# Binding a recombinase surface: a greasy patch beside a polar strand

The target is a recombinase family protein from *Vibrio parahaemolyticus*; recombinases cut and rejoin DNA. The chemical problem at this site is its mixed character. Greasy side chains from a helix and a nearby strand sit beside a polar strand edge with an exposed acid. A binder has to cover the first without leaving the second unsatisfied. The binder here is a nanobody, a single antibody domain that reaches its target mainly through three loops, CDR1 to CDR3.

Target sequence: MEALLRFIQPGDHINVHSIDRLARNLKDLRMLIDEVTAKKCSIQFHKENLLFTSEKNTFQDLMLNMLGAVAEFERTIINERRLEGI

Starting nanobody sequence: DVQLVESGGGLVNPGGSLRLSCAASGRSISNYIVGWFRQAPGKEREFVVAITSAGISFDAVSLEGRFTISRDNAKNTVYLQINSLRPEDTAVYYCASVREGQITNLKSLSDWDYWGQGTLVTVSS

This is the structural model for those sequences.
Amino acid sequence: MEALLRFIQPGDHINVHSIDRLARNLKDLRMLIDEVTAKKCSIQFHKENLLFTSEKNTFQDLMLNMLGAVAEFERTIINERRLEGI
Amino acid sequence: DVQLVESGGGLVNPGGSLRLSCAASGRSISNYIVGWFRQAPGKEREFVVAITSAGISFDAVSLEGRFTISRDNAKNTVYLQINSLRPEDTAVYYCASVREGQITNLKSLSDWDYWGQGTLVTVSS
């Protein structure tokens, strides 16, 4: 899908129209954002009005954790017929 | 196979804006990364901004969002909007392109296959 990570350099700012242009699931999105910020880059999603930078902050971490939790909840609902208890 | 012609350069006052155009011919640029470089007097040519075929763009944080690239594939043209112009932005601006799968470093001049002739932007001091 994306050769993006092959050519970003420290100090680059990446502009993307929307999240769905870059990732198909929340796990891949989290991994991509983590790799971008680890390279000292920033990435902005203009439709969602979200910005992720190399400076860690509580809001950025909360947003990523919430996206991960939603994805896991969706998987859990699909398997609810197995009756694991809550 | 791809010819690039820049236009829109000129003399502007500090704080002003300019829109540069890069018209491509010979082949559609729909599968190409297109970028803008600039070369100030006595300096090496440096990367400014680029845009992929999917519309993802790259600029340096140090440019403070003043440089915005866009593409219009129907017109086979790429634009560079420069806002809040400063005297240090005075340079010849070059358009460049390369097939998307053939570049690994946007800042490496040798990675770009096609170049325009340049258009001069002068910001008065």

Numbering is sequential along each chain, not an antibody scheme. Structures and outcomes alike are a prediction model's view of the interface; none is a laboratory measurement.

In the starting model, nanobody F58 (CDR2) covers the target's L4, F7, I8 and I14, while S57 and D59 hydrogen-bond along the strand at N15 and H13. I33 (CDR1) and L106 (CDR3) rest against the target's F7, and K107 (CDR3) forms a salt bridge with its D12. Each mutant below is compared with the current lead, which at first is this starting design.

## CDR2 on the greasy patch and the strand edge

The first mutant changes S to N at position 57, F to W at 58 and D to Q at 59. S57 hydrogen-bonds to the target's N15, F58 fills the greasy patch, and D59 pairs with H13 and also bonds to N15. The mutant is predicted to bind worse, so the starting design remains the current lead. The model cannot place the new side chains reliably; perhaps the larger tryptophan fits the patch poorly, but the three substitutions are not separated.

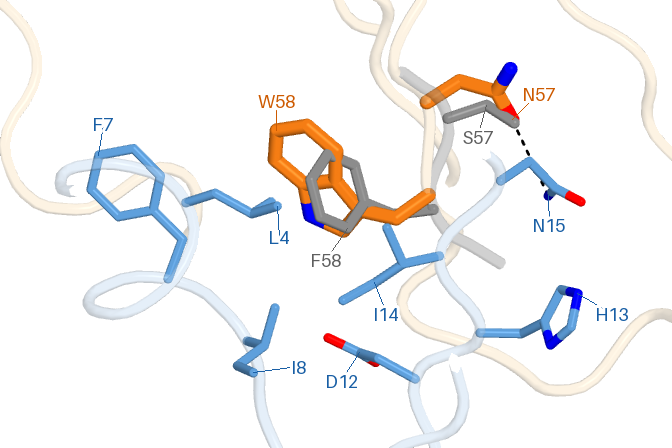
F to W at 58 and S to N at 57, near target residues L4, F7, I8, D12, H13, I14 and N15; old side chains are gray, new ones orange and the target's blue. Throughout, dashed lines are the polar contacts of just the one model drawn; the discussion ignores those that don't recur across predictions.

The next mutant carries F to T at 58, D to E at 59 and T to S at 104. F58 and D59 have the roles just described, and T104 in CDR3 only grazes the target's R6 and F7. The modelled interface deteriorates, and the lead is unchanged. No dependable new contacts can be read. Threonine is smaller and more polar than phenylalanine, which likely leaves the patch less well covered.

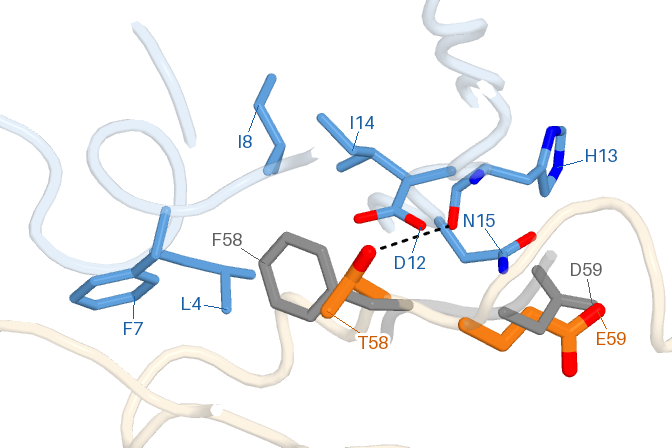
F to T at 58 and D to E at 59, near target residues L4, F7, I8, D12, H13, I14 and N15.

Another mutant pairs I to R at 56 with S to T at 57. I56 lies against the target's V16, next to the N15 contact of S57. Affinity is expected to fall, and the lead stays. The new arrangement is uncertain, though a charged arginine is probably a poor replacement for a greasy side chain beside valine.

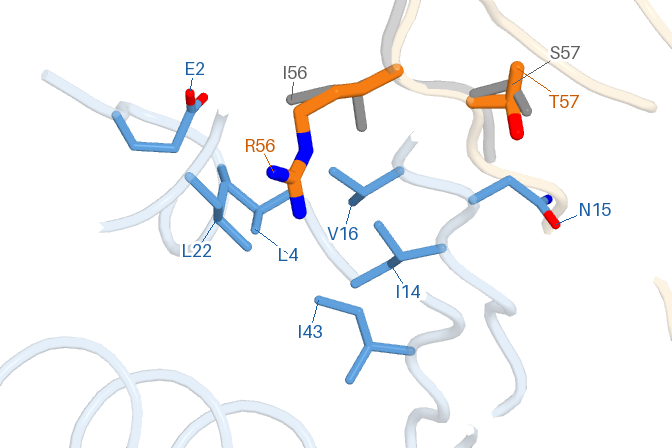
I to R at 56 and S to T at 57, laid onto the earlier design's pose, near target residues E2, L4, I14, N15, V16, L22 and I43.

The following mutant combines I to P at 33, F to T at 58 and L to V at 106. All three original residues touch the target's F7, and F58 also reaches L4, I8 and I14. The mutant is predicted to bind worse and is not carried forward. Its contacts cannot be resolved with confidence, but all three replacements are smaller, so thinner greasy cover around F7 is a plausible cause.

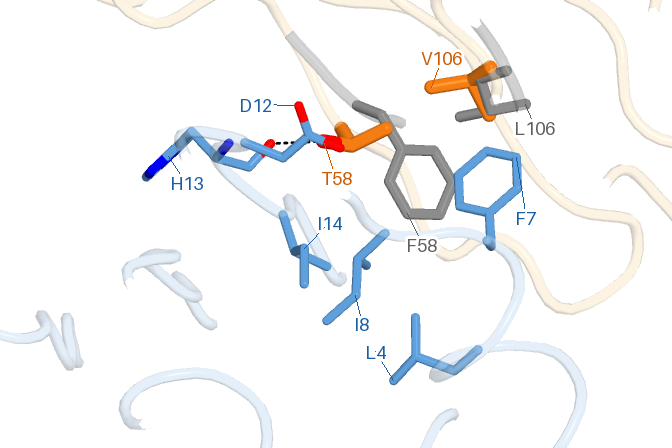
F to T at 58 and L to V at 106, near target residues L4, F7, I8, D12, H13 and I14.

## CDR3 across R6, F7 and Q9

A single substitution changes I to L at position 103, where the isoleucine just brushes the target's F7. The modelled interface improves, and this mutant becomes the current lead. L103 now packs against F7, and nearby N105 settles against the target's Q9. The two side chains are equally greasy, so the gain probably comes from leucine's different shape.

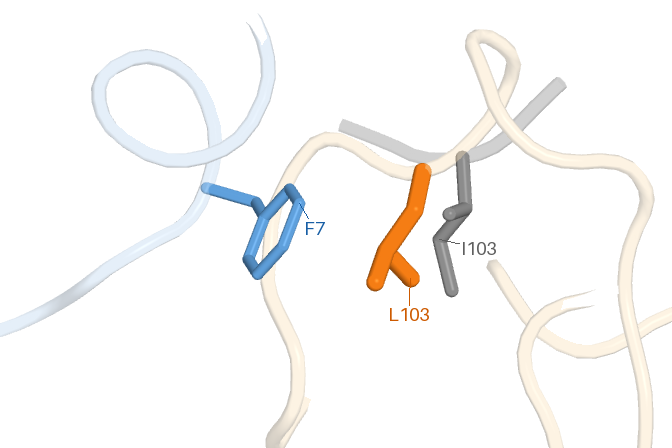
I to L at 103, beside target residue F7.

On this lead, a mutant takes F to Y at 58, L to A at 103 and T to Y at 104. F58 covers the target's F7, I8 and I14, L103 packs against F7, and T104 sits near R6, F7 and Q9. Affinity is expected to drop sharply, and the lead holds. The new contacts are unclear; alanine's short side chain likely gives up much of the cover on F7.

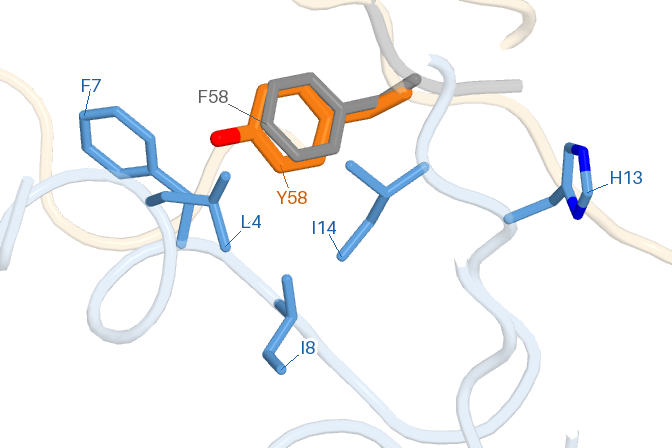
F to Y at 58, near target residues L4, F7, I8, H13 and I14.

The next mutant changes G to D at 55, G to E at 101 and K to E at 107. G55 lies near the target's N15, the backbone of G101 hydrogen-bonds to R6, and K107 holds its salt bridge with D12. The mutant is predicted to bind better and becomes the current lead. The contacts only partly explain this. E107 loses the salt bridge and puts a like charge near D12, though it packs against Q9. Meanwhile the backbones of E100 and L103 gain hydrogen bonds to R6, and V61 pairs with the target's G11. Which substitution helps is unknown.

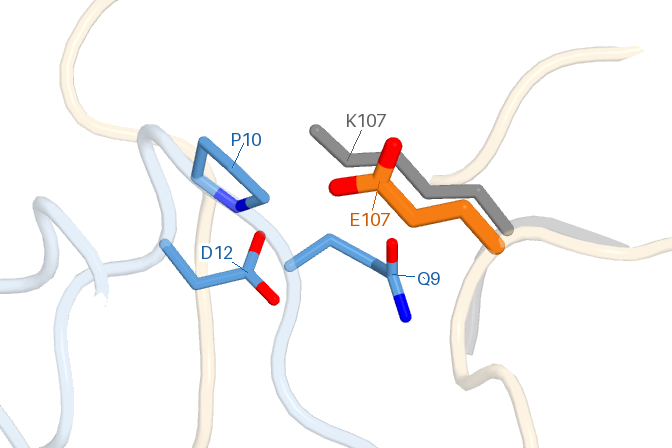
K to E at 107, near target residues Q9, P10 and D12.

## CDR2 beside L4 and N15

One mutant carries D to R at 55, I to T at 56 and S to T at 57. In the current lead, D55 sits near the target's N15, I56 packs against L4, and the backbone of S57 pairs with N15. The modelled interface deteriorates, so the lead is kept. T57 keeps the backbone pairing and adds a hydrogen bond to N15, while R55 stays nearby. T56, however, makes only light contact with I14, N15 and V16; losing the greasy contact with L4 may outweigh the added bond.

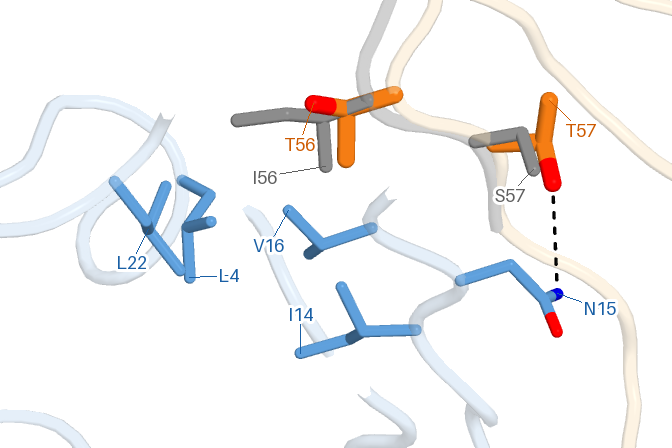
S to T at 57 and I to T at 56, near target residues L4, I14, N15, V16 and L22.

A further mutant combines D to N at 55, I to F at 56 and L to F at 106. D55 and I56 are placed as before; L106 packs against the target's F7 and pairs with its backbone. Binding is predicted to be much worse, and the lead does not change. The model settles on no clear placement for the new residues. Two bulkier aromatic rings may crowd the site, but their effects cannot be told apart.

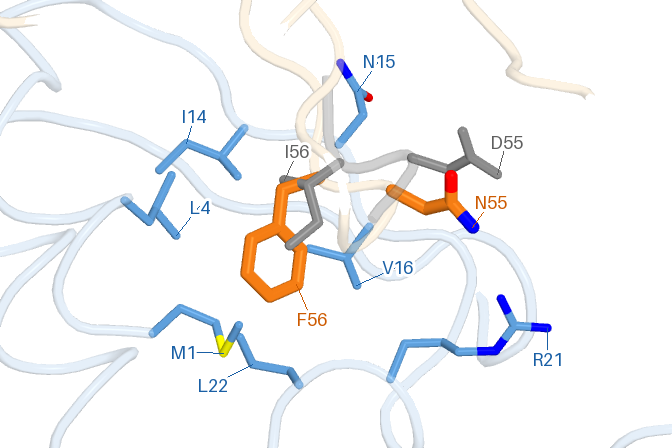
I to F at 56 and D to N at 55, near target residues M1, L4, I14, N15, V16, R21 and L22.

At position 59, D to N is tried alone. D59 pairs with the target's H13 through the backbone, packs against it and hydrogen-bonds to N15. Predicted affinity is essentially unchanged, and D59 stays in the lead. N59 keeps every one of these contacts. The two side chains are similar in size and both can hydrogen-bond, so the negative charge seems to matter little here.

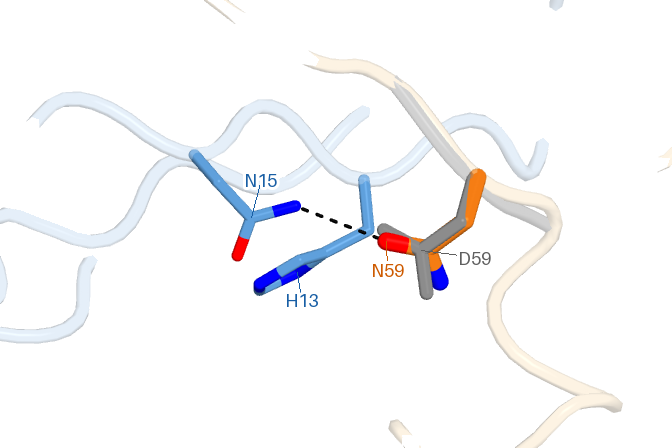
D to N at 59, near target residues H13 and N15.

## The loop tips around F7, Q9 and N15

The next mutant changes L to W at 103 and N to Y at 105. L103 packs against the target's F7 while its backbone bonds to R6; N105 packs against Q9 and hydrogen-bonds to it. The modelled interface deteriorates badly, and the lead remains. No trustworthy new contacts emerge. Two much larger aromatic side chains may not fit in this stretch of CDR3.

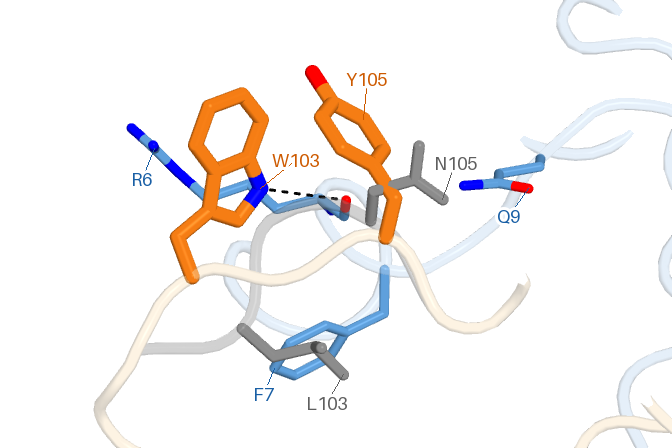
L to W at 103 and N to Y at 105, near target residues R6, F7 and Q9.

S to L at 57 is another lone substitution, made where the serine's backbone pairs with the target's N15. Affinity is expected to fall steeply, and S57 is retained. The backbone pairing survives in L57, but N105 loses its hydrogen bond to Q9. A greasy side chain beside polar N15 is a likely mismatch.

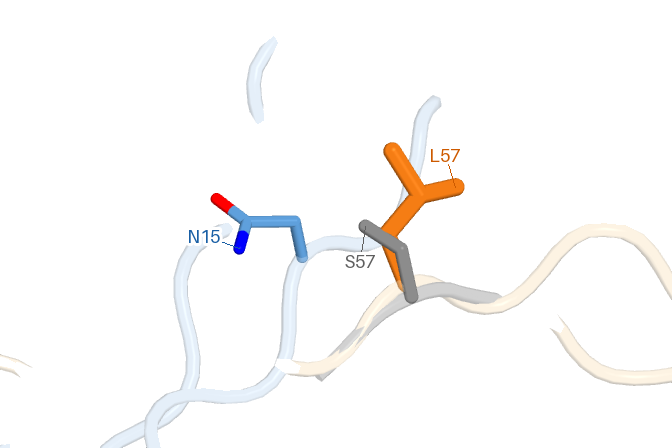
S to L at 57, beside target residue N15.

A paired mutant has I to M at 33 and T to N at 52. I33 packs against the target's F7, and T52 only skims it. The mutant is predicted to bind better and becomes the current lead. M33 still covers F7, whereas N52 has no lasting contact with the target. E100 now packs against A3 and F7, and the backbone of E101 bonds to R6. Methionine keeps the greasy character at 33, but the gain cannot be assigned to either substitution.

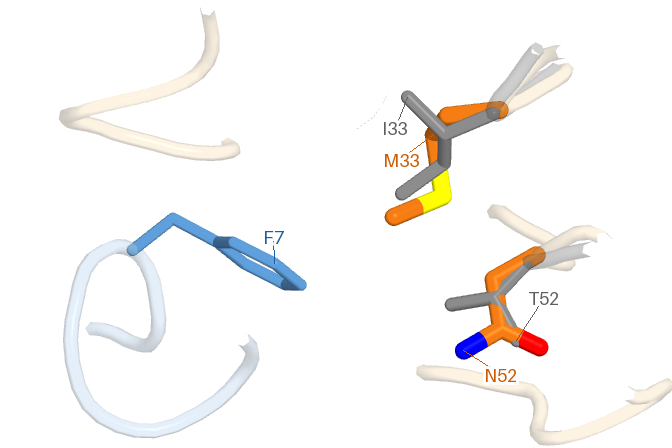
I to M at 33 and T to N at 52, near target residue F7.

L to Q at 103 is then tested by itself, at the leucine that packs against the target's F7 and bonds to R6 through its backbone. Predicted binding is far worse, so L103 stays. Q103 nominally keeps both contacts, but E100 comes away from A3 and F7, and N105 loses its bond to Q9. A polar amide is probably a poor partner for the greasy ring of F7.

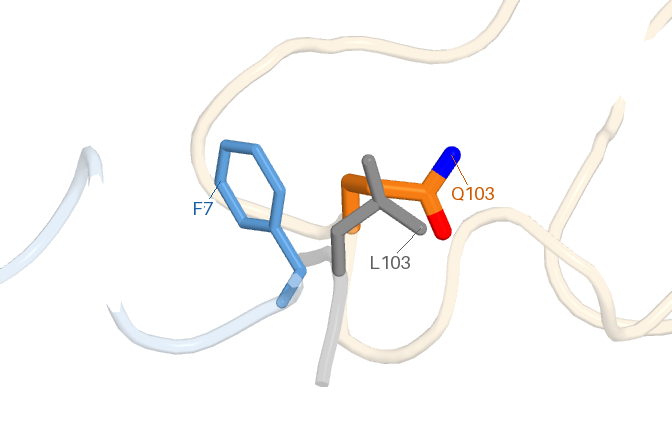
L to Q at 103, beside target residue F7.

## CDR2 and CDR3 together

This mutant joins S to T at 57, F to Y at 58 and T to Y at 104. S57 bonds to the target's N15, F58 covers L4, F7, I8 and I14, and T104 lies near R6, F7 and Q9. The modelled interface is much weaker, and the lead stands. Yet T57 and Y58 keep the listed contacts, Y104 packs against R6, I56 reaches L4 and L106 reaches I8. Against that, E100 leaves A3 and E101 loses its bond to R6. These changes do not clearly account for so large a drop.

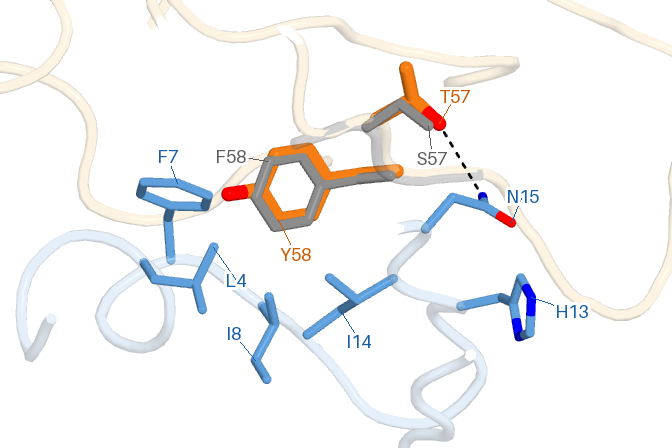
F to Y at 58 and S to T at 57, near target residues L4, F7, I8, H13, I14 and N15.

Next come E to T at 101, L to I at 103 and L to F at 106. The backbones of E101 and L103 bond to the target's R6, L103 packs against F7, and L106 packs against F7 and pairs with its backbone. The mutant is predicted to bind far worse and is set aside. T101 and I103 lose steady contact with the target. F106 touches F7 and D12 but gives up the backbone pairing, E100 loses its contact with A3 and its bond to R6, and N105 no longer packs against Q9. The broad loss of CDR3 contacts fits the outcome, without showing which substitution starts it.

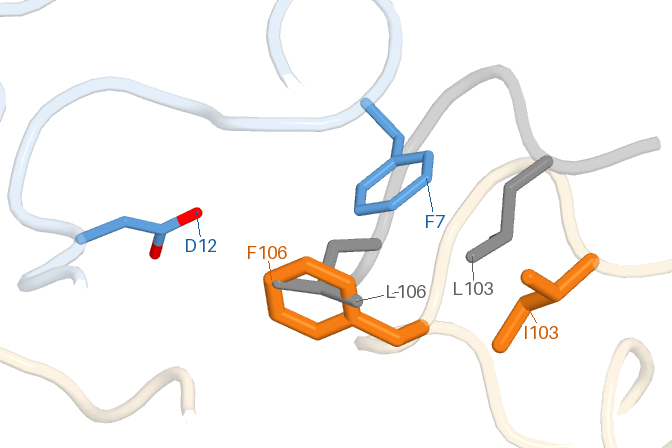
L to F at 106 and L to I at 103, near target residues F7 and D12.

E to K at 100 stands alone. E100 packs against the target's A3 and F7, and its backbone bonds to R6. The substitution is expected to reduce affinity, and E100 is kept. K100 retains the backbone bond but loses the packing, and E101 loses its own bond to R6. Placing a positive charge near positively charged R6 may be part of the cost.

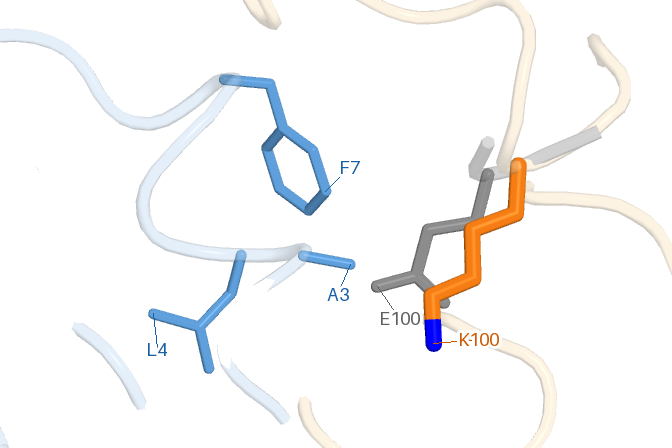
E to K at 100, near target residues A3, L4 and F7.

Two aromatic substitutions follow in CDR2: S to F at 57 and F to Y at 58. S57 bonds to the target's N15, and F58 covers L4, F7, I8 and I14. The pair is predicted to bind worse, leaving the lead in place. F57 keeps the backbone pairing and packs against N15; Y58 hydrogen-bonds to the backbone of L4 and still covers F7, I8 and I14. But V61 loses its packing on H13, and E100 comes away from A3 and F7. A large greasy ring beside polar N15 is a plausible weakness.

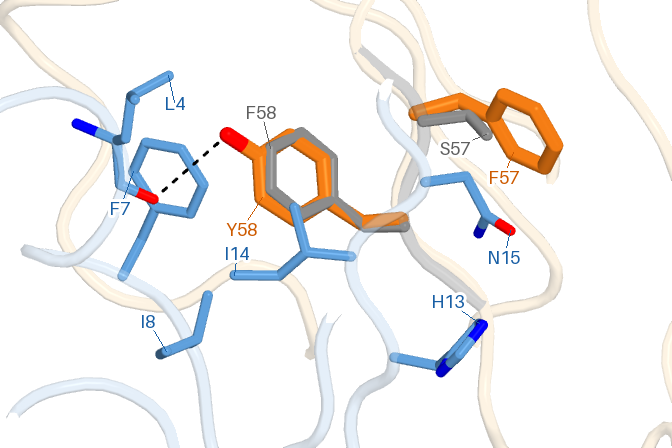
F to Y at 58 and S to F at 57, near target residues L4, F7, I8, H13, I14 and N15.

Another mutant brings E to Y at 100, N to L at 105 and L to R at 106. E100 packs against the target's A3 and F7, N105 packs against and bonds to Q9, and L106 packs against F7 and pairs with its backbone. Predicted affinity drops heavily, and the lead is unchanged. Y100 keeps its packing and bonds to the backbone of L4, while R106 forms a salt bridge with D12. L105, however, loses Q9, as does E107, and the backbones of E101 and L103 lose their bonds to R6. Greasy L105 cannot replace the hydrogen bond N105 makes, which may contribute.

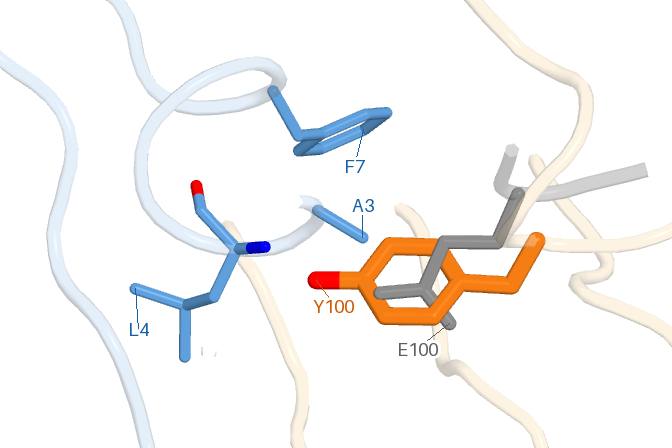
E to Y at 100, near target residues A3, L4 and F7.

## What this target wants from a binder

The best design overall is the lead carrying M33 and N52, together with D55, E101, L103 and E107. It is predicted to bind far better than the starting design.

Final nanobody sequence: DVQLVESGGGLVNPGGSLRLSCAASGRSISNYMVGWFRQAPGKEREFVVAINSADISFDAVSLEGRFTISRDNAKNTVYLQINSLRPEDTAVYYCASVREEQLTNLESLSDWDYWGQGTLVTVSS

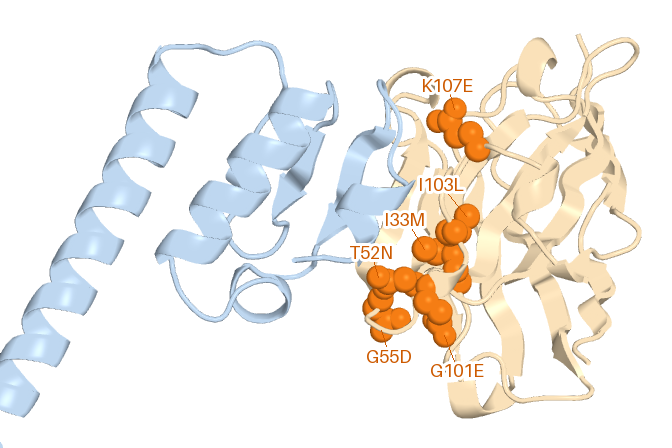
The whole final complex, with the target in pale blue, the nanobody in pale orange and the side chains that differ from the start as orange spheres.

The predictions favor a greasy center around the target's F7. Position 103 has the clearest evidence: leucine does better than isoleucine and far better than glutamine, each in a direct comparison. Leucine at 106 and phenylalanine at 58 also serve this patch, and every mutant that replaces either does worse, though always alongside other changes. Methionine suits position 33, with its own share of the gain unresolved. Isoleucine at 56 is best kept on similarly shared evidence.

Along the polar strand, the predictions favor a small polar residue at 57. Serine is the safest choice: leucine alone is costly, and mutants with asparagine, threonine or phenylalanine there also fall short. Position 59 accepts aspartate or asparagine equally well.

In CDR3, glutamate at 100 is preferred to lysine, and asparagine at 105 suits Q9, although its replacements are never tested alone. Glutamates at 101 and 107 arrive in a successful group, so neither is proven helpful, and the one at 107 sits uneasily near D12. A new salt bridge to D12 does not rescue a mutant that loses contacts elsewhere. The main things to avoid are polar side chains against F7, greasy ones beside N15, and changes that cost CDR3 its backbone bonds to R6.